Mutations in a minibinder against a gammaproteobacterial globin

The target was a globin from Gammaproteobacteria.

Target sequence: MQQYGQLDSSFISAGGESGIFSLVKDFYQQMGTLEEAQLIRSMHPEDLTESINKLARFLCGWLGGPKLFREKYGSISIPRAHQHLKISVKEQDAWLLCMEKALQNTDYSTEFQQYLLRQLHVPASRCVNV

Starting binder: NYYYNYTEEEVRQIFRRMMEDFQDEVEDVIRNGEATEEILRELEREYRDMYRMYIRMMRQAARNQ

Predicted structure:
């Protein structure tokens, strides 16, 4: 029986660094195709390589793995990094929808997919500023 | 009312991680010589916002039992 509530267990259950990078690549593919995500996609550069790297490295640390974002980019304040953008609840919901769709393409259990969405809702909500 | 009915354990996990990231941010601001009055006020606001969210979510988690 898997124990999703422990930080080390979540990183391992997500497939470690390689699993998280695969998830994030699919997440950004969803952002490029979903109509609901058109606005948040327009807030990103055309080349998503760095965006993928940033989010994947952040998620590694968030889920209890190595702090790969801090290693490469230094620390981040999620709300301050997004204060130059107009982000409403609609953009938050689109972001989470992209993540939900990407999670559905993984081999993660349904329980783990829901756990990840619940954990990520809080940092996503911190970006809302309008 | 929050989007999910979190358990107290879930709230603690989320906010432990958020506070670790916040502490890293404070350390880096100080280490990099970026501790201007403006930056320090923004850090205080960020901390207060996180604290309010934590209290609200913990109260909601306690009610959902």
């Amino acid at each position: 029986m898997q124990q999703y509530g422990q930080l080390d267990s979540s990183f391992i259950s997500a497939g470690g660094e390689s699993g998280i990078f695969s998830l994030v690549k699919d997440f950004y593919q969803q952002m490029g195709t979903l109509e609901e995500a058109q606005l948040i996609r327009s807030m990103h550069p055309e080349d998503l390589t760095e965006s993928i790297n940033k989010l994947a490295r952040f998620l590694c640390g968030w889920l209890g793995g190595p702090k790969l974002f801090r290693e490469k980019y230094g620390s981040i304040s999620i709300p301050r990094a997004h204060q130059h953008l107009k982000i409403s609840v609609k953009e938050q919901d689109a972001w989470l929808l992209c993540m939900e769709k990407a999670l559905q393409n993984t081999d993660y259990s349904t329980e783990f997919q829901q756990y990840l969405l619940r954990q990520l809702h809080v940092p996503a909500s911190r970006c809302v500023n309008v | 009312n929050y989007y999910y009915n979190y358990t107290e354990e879930e709230v603690r996990q989320i906010f432990r991680r958020m506070m670790e990231d916040f502490q890293d941010e404070v350390e880096d601001v100080i280490r990099n010589g970026e501790a201007t009055e403006e930056i320090l006020r923004e850090l205080e606001r960020e901390y207060r916002d996180m604290y309010r969210m934590y209290i609200r979510m913990m109260r909601q988690a306690a009610r959902n039992q």

All structures and binding effects described here were predicted by computation, and none was measured.

The first candidate changed the binder's M to V at position 18 and E to Y at position 46. M18, in the first helix, had rested against target W62, V122 and R126; E46, in the second, had hydrogen-bonded to target S77 and formed salt bridges with R80 and R126. The prediction was no real change in binding, so the starting design remained the reference. V18 reached only W62, while Y46 met target L85 and hydrogen-bonded to R126, perhaps offsetting the lost salt bridges.

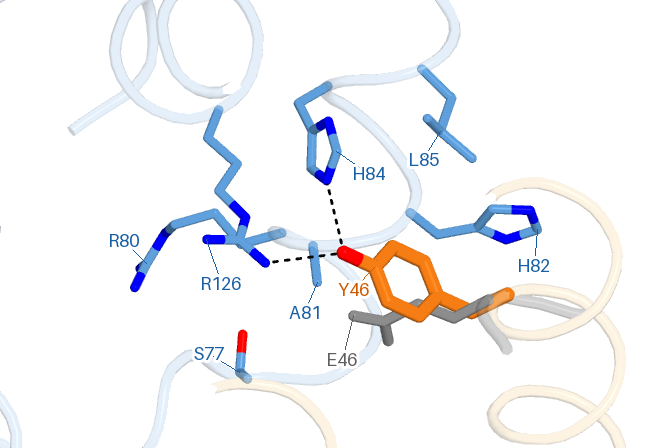
E to Y at position 46 near target S77, R80, L85 and R126, with the old side chain gray, the new one orange and target residues blue. Each close-up shows one of several predicted models, with close polar atoms joined by dashes; the description keeps to bonds found in a majority of the models.

Next came Y to E at position 4 and N to H at position 5, in the binder's N-terminal loop. Y4 had lain against target R118 and H121, and N5 had made a backbone hydrogen bond to R118. Carrying both, the binder was predicted to bind much as before. E4 found no lasting partner and H5 only grazed R118, suggesting that the original contacts were dispensable.

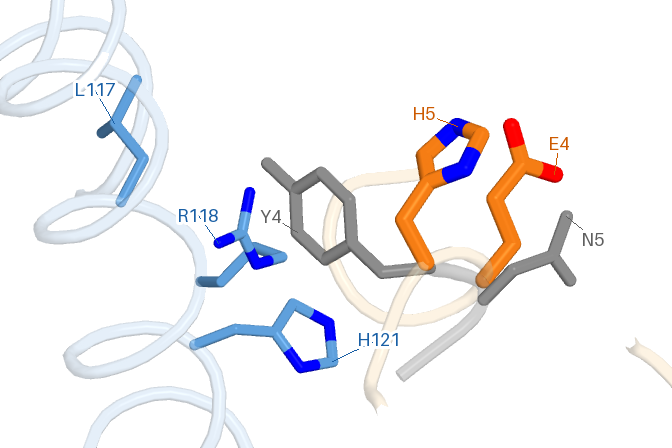
Y to E at position 4 and N to H at position 5, with target L117, R118 and H121.

Another pair was D to F at position 24 and E to Q at position 46. D24, in the first helix, had formed salt bridges with target K67 and R70, and E46 with R80 and R126. The computed outcome was a large loss of binding. The binder could not be placed reliably. Removing acids from two basic patches at once may have been too costly, though neither mutation could be blamed separately.

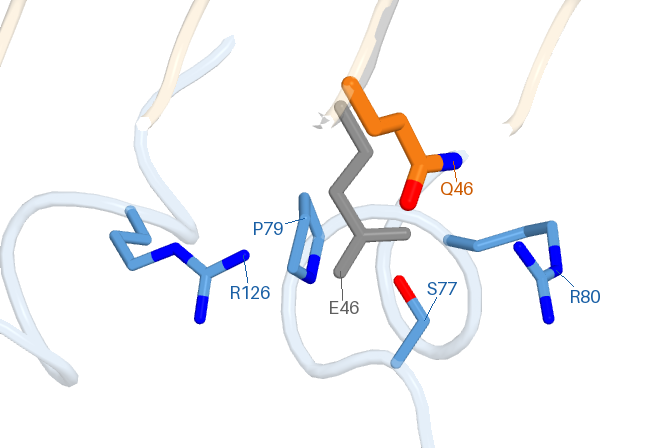
E to Q at position 46, laid onto the earlier design's pose, with target S77, P79, R80 and R126.

F to Y at position 15 altered a first-helix residue with no persistent hold on the target. This was predicted to do little to binding. Y15 also stayed out of contact, so its hydroxyl apparently had nothing to offer.

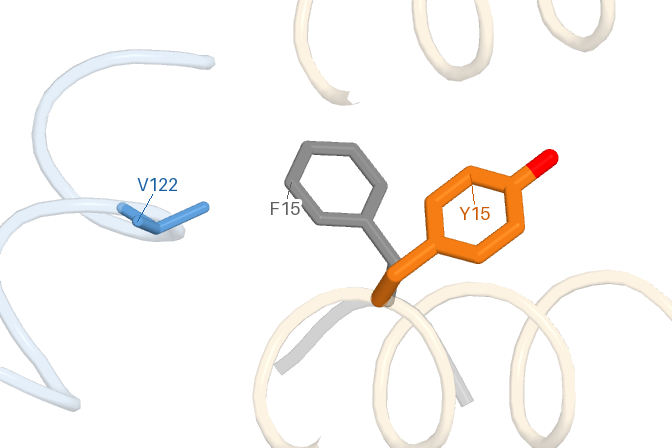
F to Y at position 15, with target V122.

L to F at position 43 changed a second-helix residue that had only brushed target R80. With it, modelled binding was weaker than the reference's. F43 still only brushed R80, but binder Q13, I14 and D24 lost contacts with target Y115, W62 and K67, respectively. The ring may have shifted the helices, although similar losses were harmless in other candidates.

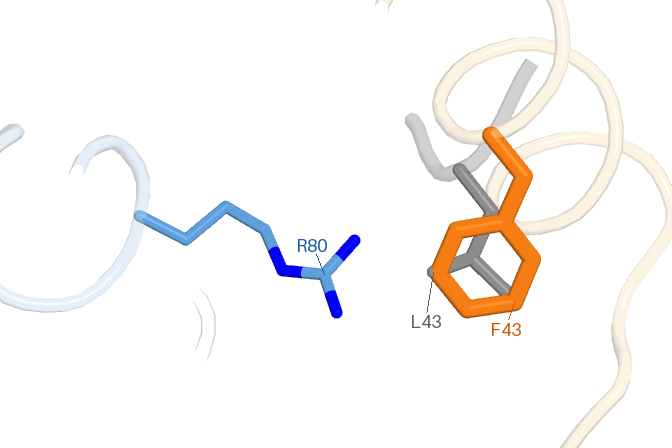
L to F at position 43, with target R80.

R to D at position 17 reversed a charge in the first helix. R17 had leaned on target W62 and hydrogen-bonded to the backbone of G61, close to the like charge of K67. The predicted result was a severe loss of binding. No dependable pose emerged. An acid might have suited K67, but a short carboxylate was probably a poor neighbour for an indole ring and backbone carbonyls.

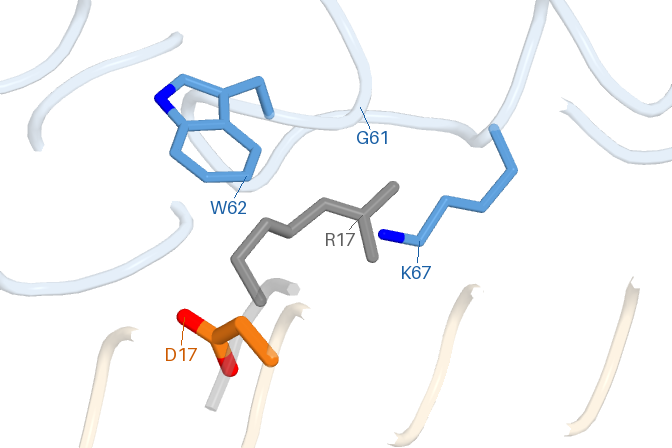
R to D at position 17, with target G61, W62 and K67.

Y to V at position 4 replaced the ring that lay against target R118 and H121. The calculation showed essentially no effect on binding. V4 made a backbone hydrogen bond to R118, which needs no particular side chain, again suggesting that the tyrosine contributed little.

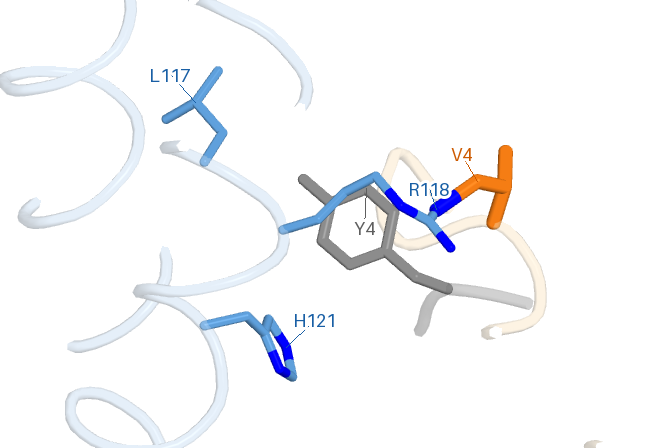
Y to V at position 4, with target L117, R118 and H121.

D to E at position 24 lengthened the acid that paired with target K67 and R70. The binder was expected to bind about as well as the reference. E24 kept the K67 salt bridge and still lay along R70, though without bridging to it. Retaining the charge seemed sufficient.

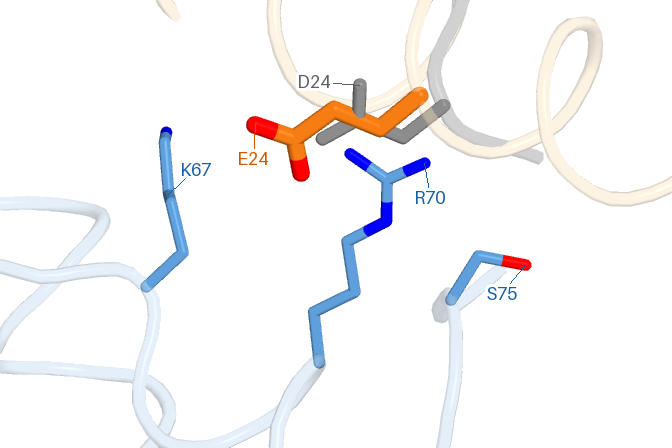
D to E at position 24, with target K67, R70 and S75.

The following candidate combined E to D at position 27 with M to L at position 53. E27, in the first helix, had formed a salt bridge with target R70; M53, in the second, had skimmed V122, S125 and R126. The computed outcome was no appreciable change in binding. D27 hardly reached R70 and L53 only skimmed V122. Binder D24 and D28 also paired with R70, which may have made E27 expendable.

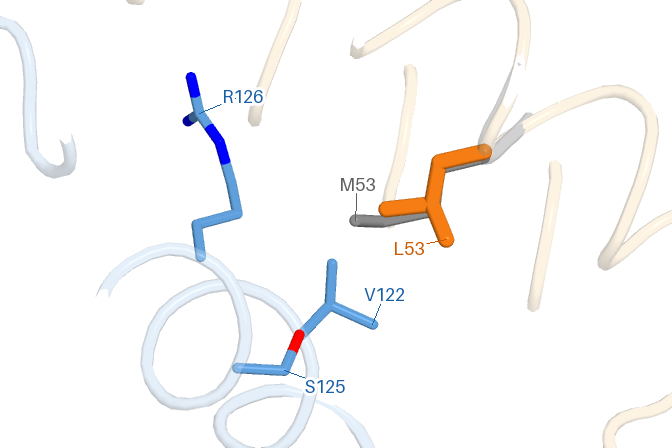
M to L at position 53, with target V122, S125 and R126.

R to V at position 17 replaced the side chain that met target W62 and the G61 backbone. The prediction was that binding stayed about level. V17 still touched W62, while binder E42 gained a salt bridge to target R80. Set beside the aspartate result, this suggested that covering W62 mattered more than the positive charge or the hydrogen bond.

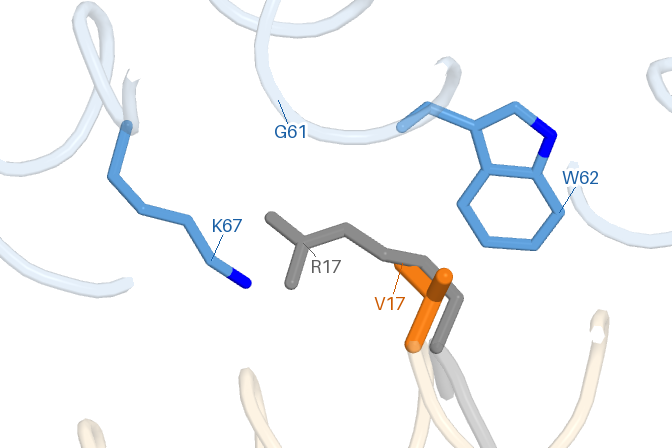
R to V at position 17, with target G61, W62 and K67.

E to S at position 46 changed the acid that engaged target S77, R80 and R126. Carrying it, the binder was impaired in predicted binding. S46 made only a glancing contact with R126. Since tyrosine had been tolerated here, alongside V18, the likely requirement was a side chain long enough to reach the target and bond with it.

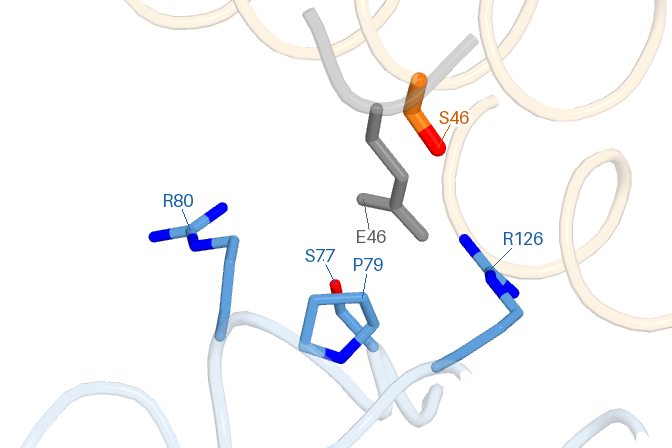
E to S at position 46, with target S77, P79, R80 and R126.

Y to F at position 4 removed the hydroxyl from the ring beside target R118 and H121. The modelled outcome was a gain in binding, and this candidate became the reference. F4 kept both contacts and added target L117, while binder Y2 settled against target D93 and L96 and hydrogen-bonded to the L97 backbone. The less polar ring probably seated the loop better, which glutamate and valine had not achieved. Similar Y2 packing had appeared in the first candidate without a net benefit, so it was unlikely to be the whole explanation.

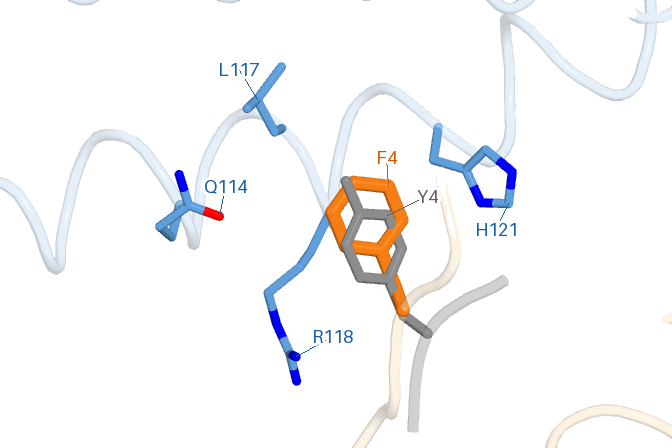
Y to F at position 4, with target Q114, L117, R118 and H121.

D to E at position 24 was then tried with F4 in place, again altering the partner of target K67 and R70. Computed binding hardly moved. E24 bridged to K67 and lay along R70, and binder D21 also paired with K67. Either acid appeared to serve.

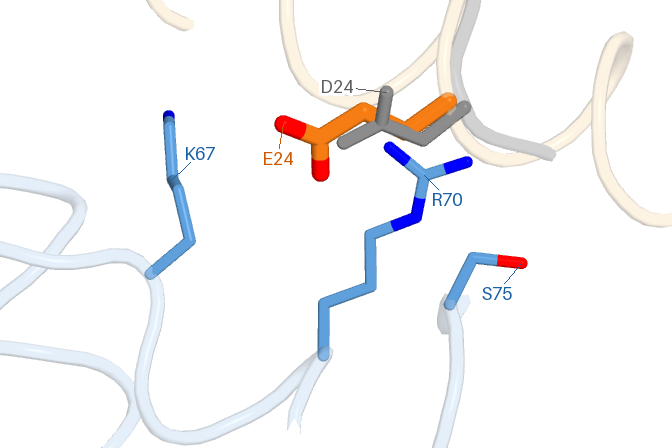
D to E at position 24, with target K67, R70 and S75.

E to Y at position 10 came together with Q to Y at position 13, both in the first helix. E10 had formed a salt bridge with target R118, and Q13 had touched G5 and hydrogen-bonded to Y115. This binder was predicted to bind less well than the reference. Y10 met Y115 and Q119, hydrogen-bonding to the latter's backbone, while Y13 kept only G5. The new contacts presumably failed to repay the lost polar ones, but the two effects were not separated.

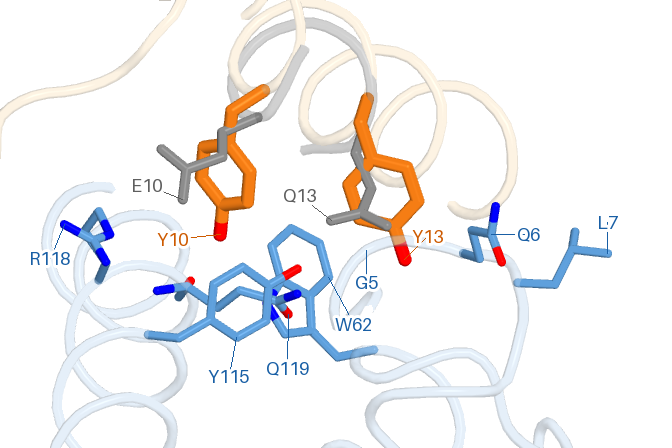
E to Y at position 10 and Q to Y at position 13, with target G5, Y115, R118 and Q119.

Farther along that helix, D to L at position 21 was paired with E to Q at position 25. D21 had been in marginal contact with target F58, W62 and K67; E25 had touched S77 and formed a salt bridge with R80. The predicted outcome was stronger binding, and both mutations joined F4 in the reference. L21 nestled against F58 and W62, and Q25 lay along the target loop at I76 and S77. Replacing a carboxylate with a hydrocarbon beside two aromatic rings was a plausible source of the gain, although neither mutation was tested alone.

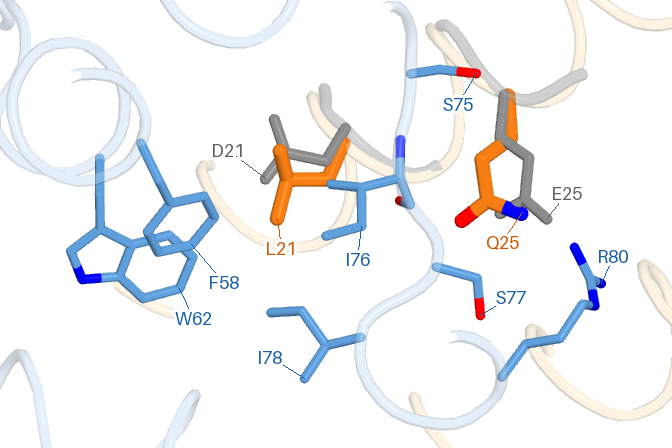
D to L at position 21 and E to Q at position 25, with target F58, W62, I76, S77 and R80.

N to S at position 1 changed the binder's tip, which had just grazed target D93. The model indicated little effect on binding. S1 was equally detached, as might be expected at a chain end.

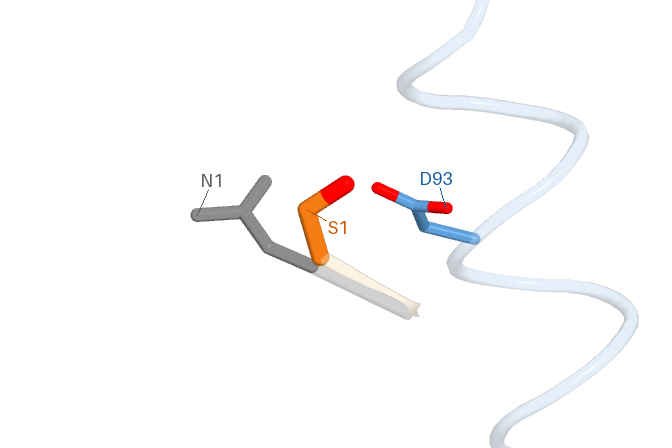
N to S at position 1, with target D93.

Y to L at position 2 was combined with R to G at position 31. Y2 had contacted target D93, L96, L97 and E100, hydrogen-bonding to E100 and the L97 backbone; R31, in the first helix, had sat near the like charge of target R70. With both, the binder fell below the reference in predicted binding. L2 lay loosely near target V122 and S125 instead, and G31 made no lasting contact. Binder F4 lost target L117, and binder Y6 its hydrogen bond to target H121. The loop had probably lost an anchor, though glycine could also have weakened the helix.

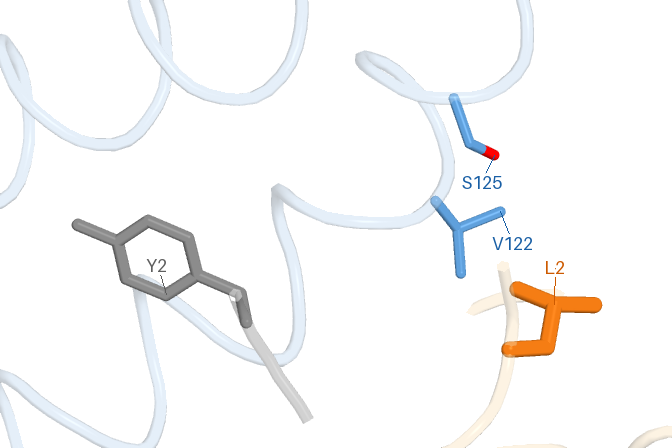
Y to L at position 2, with the old binder laid onto the new pose, near target V122 and S125.

N to S at position 1 was also combined with M to L at position 53. N1 had grazed target D93, and M53 now rested against R126. The computed outcome was no real change in binding, so the reference stood. S1 stayed peripheral and L53 only brushed V122 and R126, suggesting that neither position bore much load.

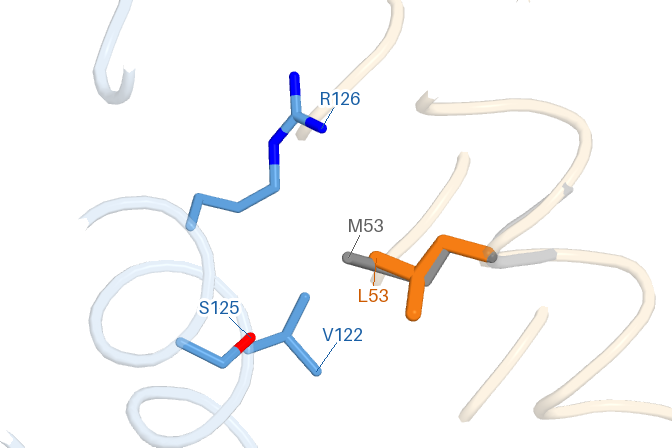
M to L at position 53, with target V122, S125 and R126.

The best design therefore carried Y to F at position 4, D to L at position 21 and E to Q at position 25. It was predicted to bind far better than the starting design, with a confidently modelled interface.

Final binder: NYYFNYTEEEVRQIFRRMMELFQDQVEDVIRNGEATEEILRELEREYRDMYRMYIRMMRQAARNQ

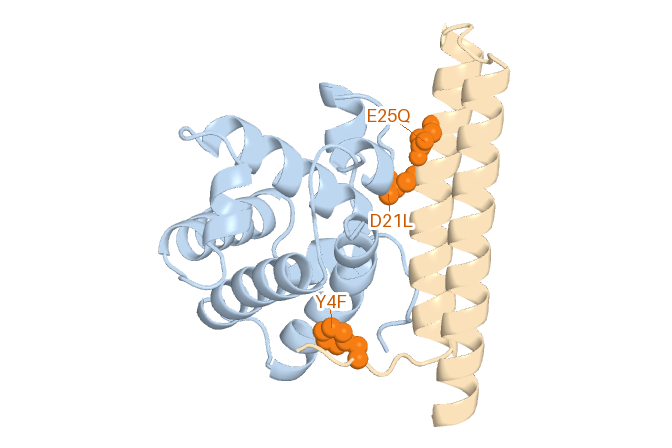
The whole final complex, with the target pale blue, the binder pale orange and the side chains that differ from the start as orange spheres.

Overall, the predictions favored nonpolar cover for the target's F58, W62 and V122, supplied by binder I14, M18, L21 and M57, with arginine or valine at position 17. In the N-terminal loop they favored aromatic rings: F4 against target L117, R118 and H121, Y6 beside R118 and V122, and Y2 reaching L96, L97 and E100. Neutral Q25, adopted together with L21, suited the target loop at I76 and S77.

The surrounding basic residues were matched by binder acids: E10 for target R118, D or E at position 24 for K67, D28 for R70, and E42 and E46 for R80 and R126. The predictions argued against aspartate at position 17, serine at 46 and phenylalanine at 43. They also disfavored three pairs whose members were not tested separately: F24 with Q46, Y10 with Y13, and L2 with G31. Positions 1, 15, 27 and 53 tolerated the conservative changes tried.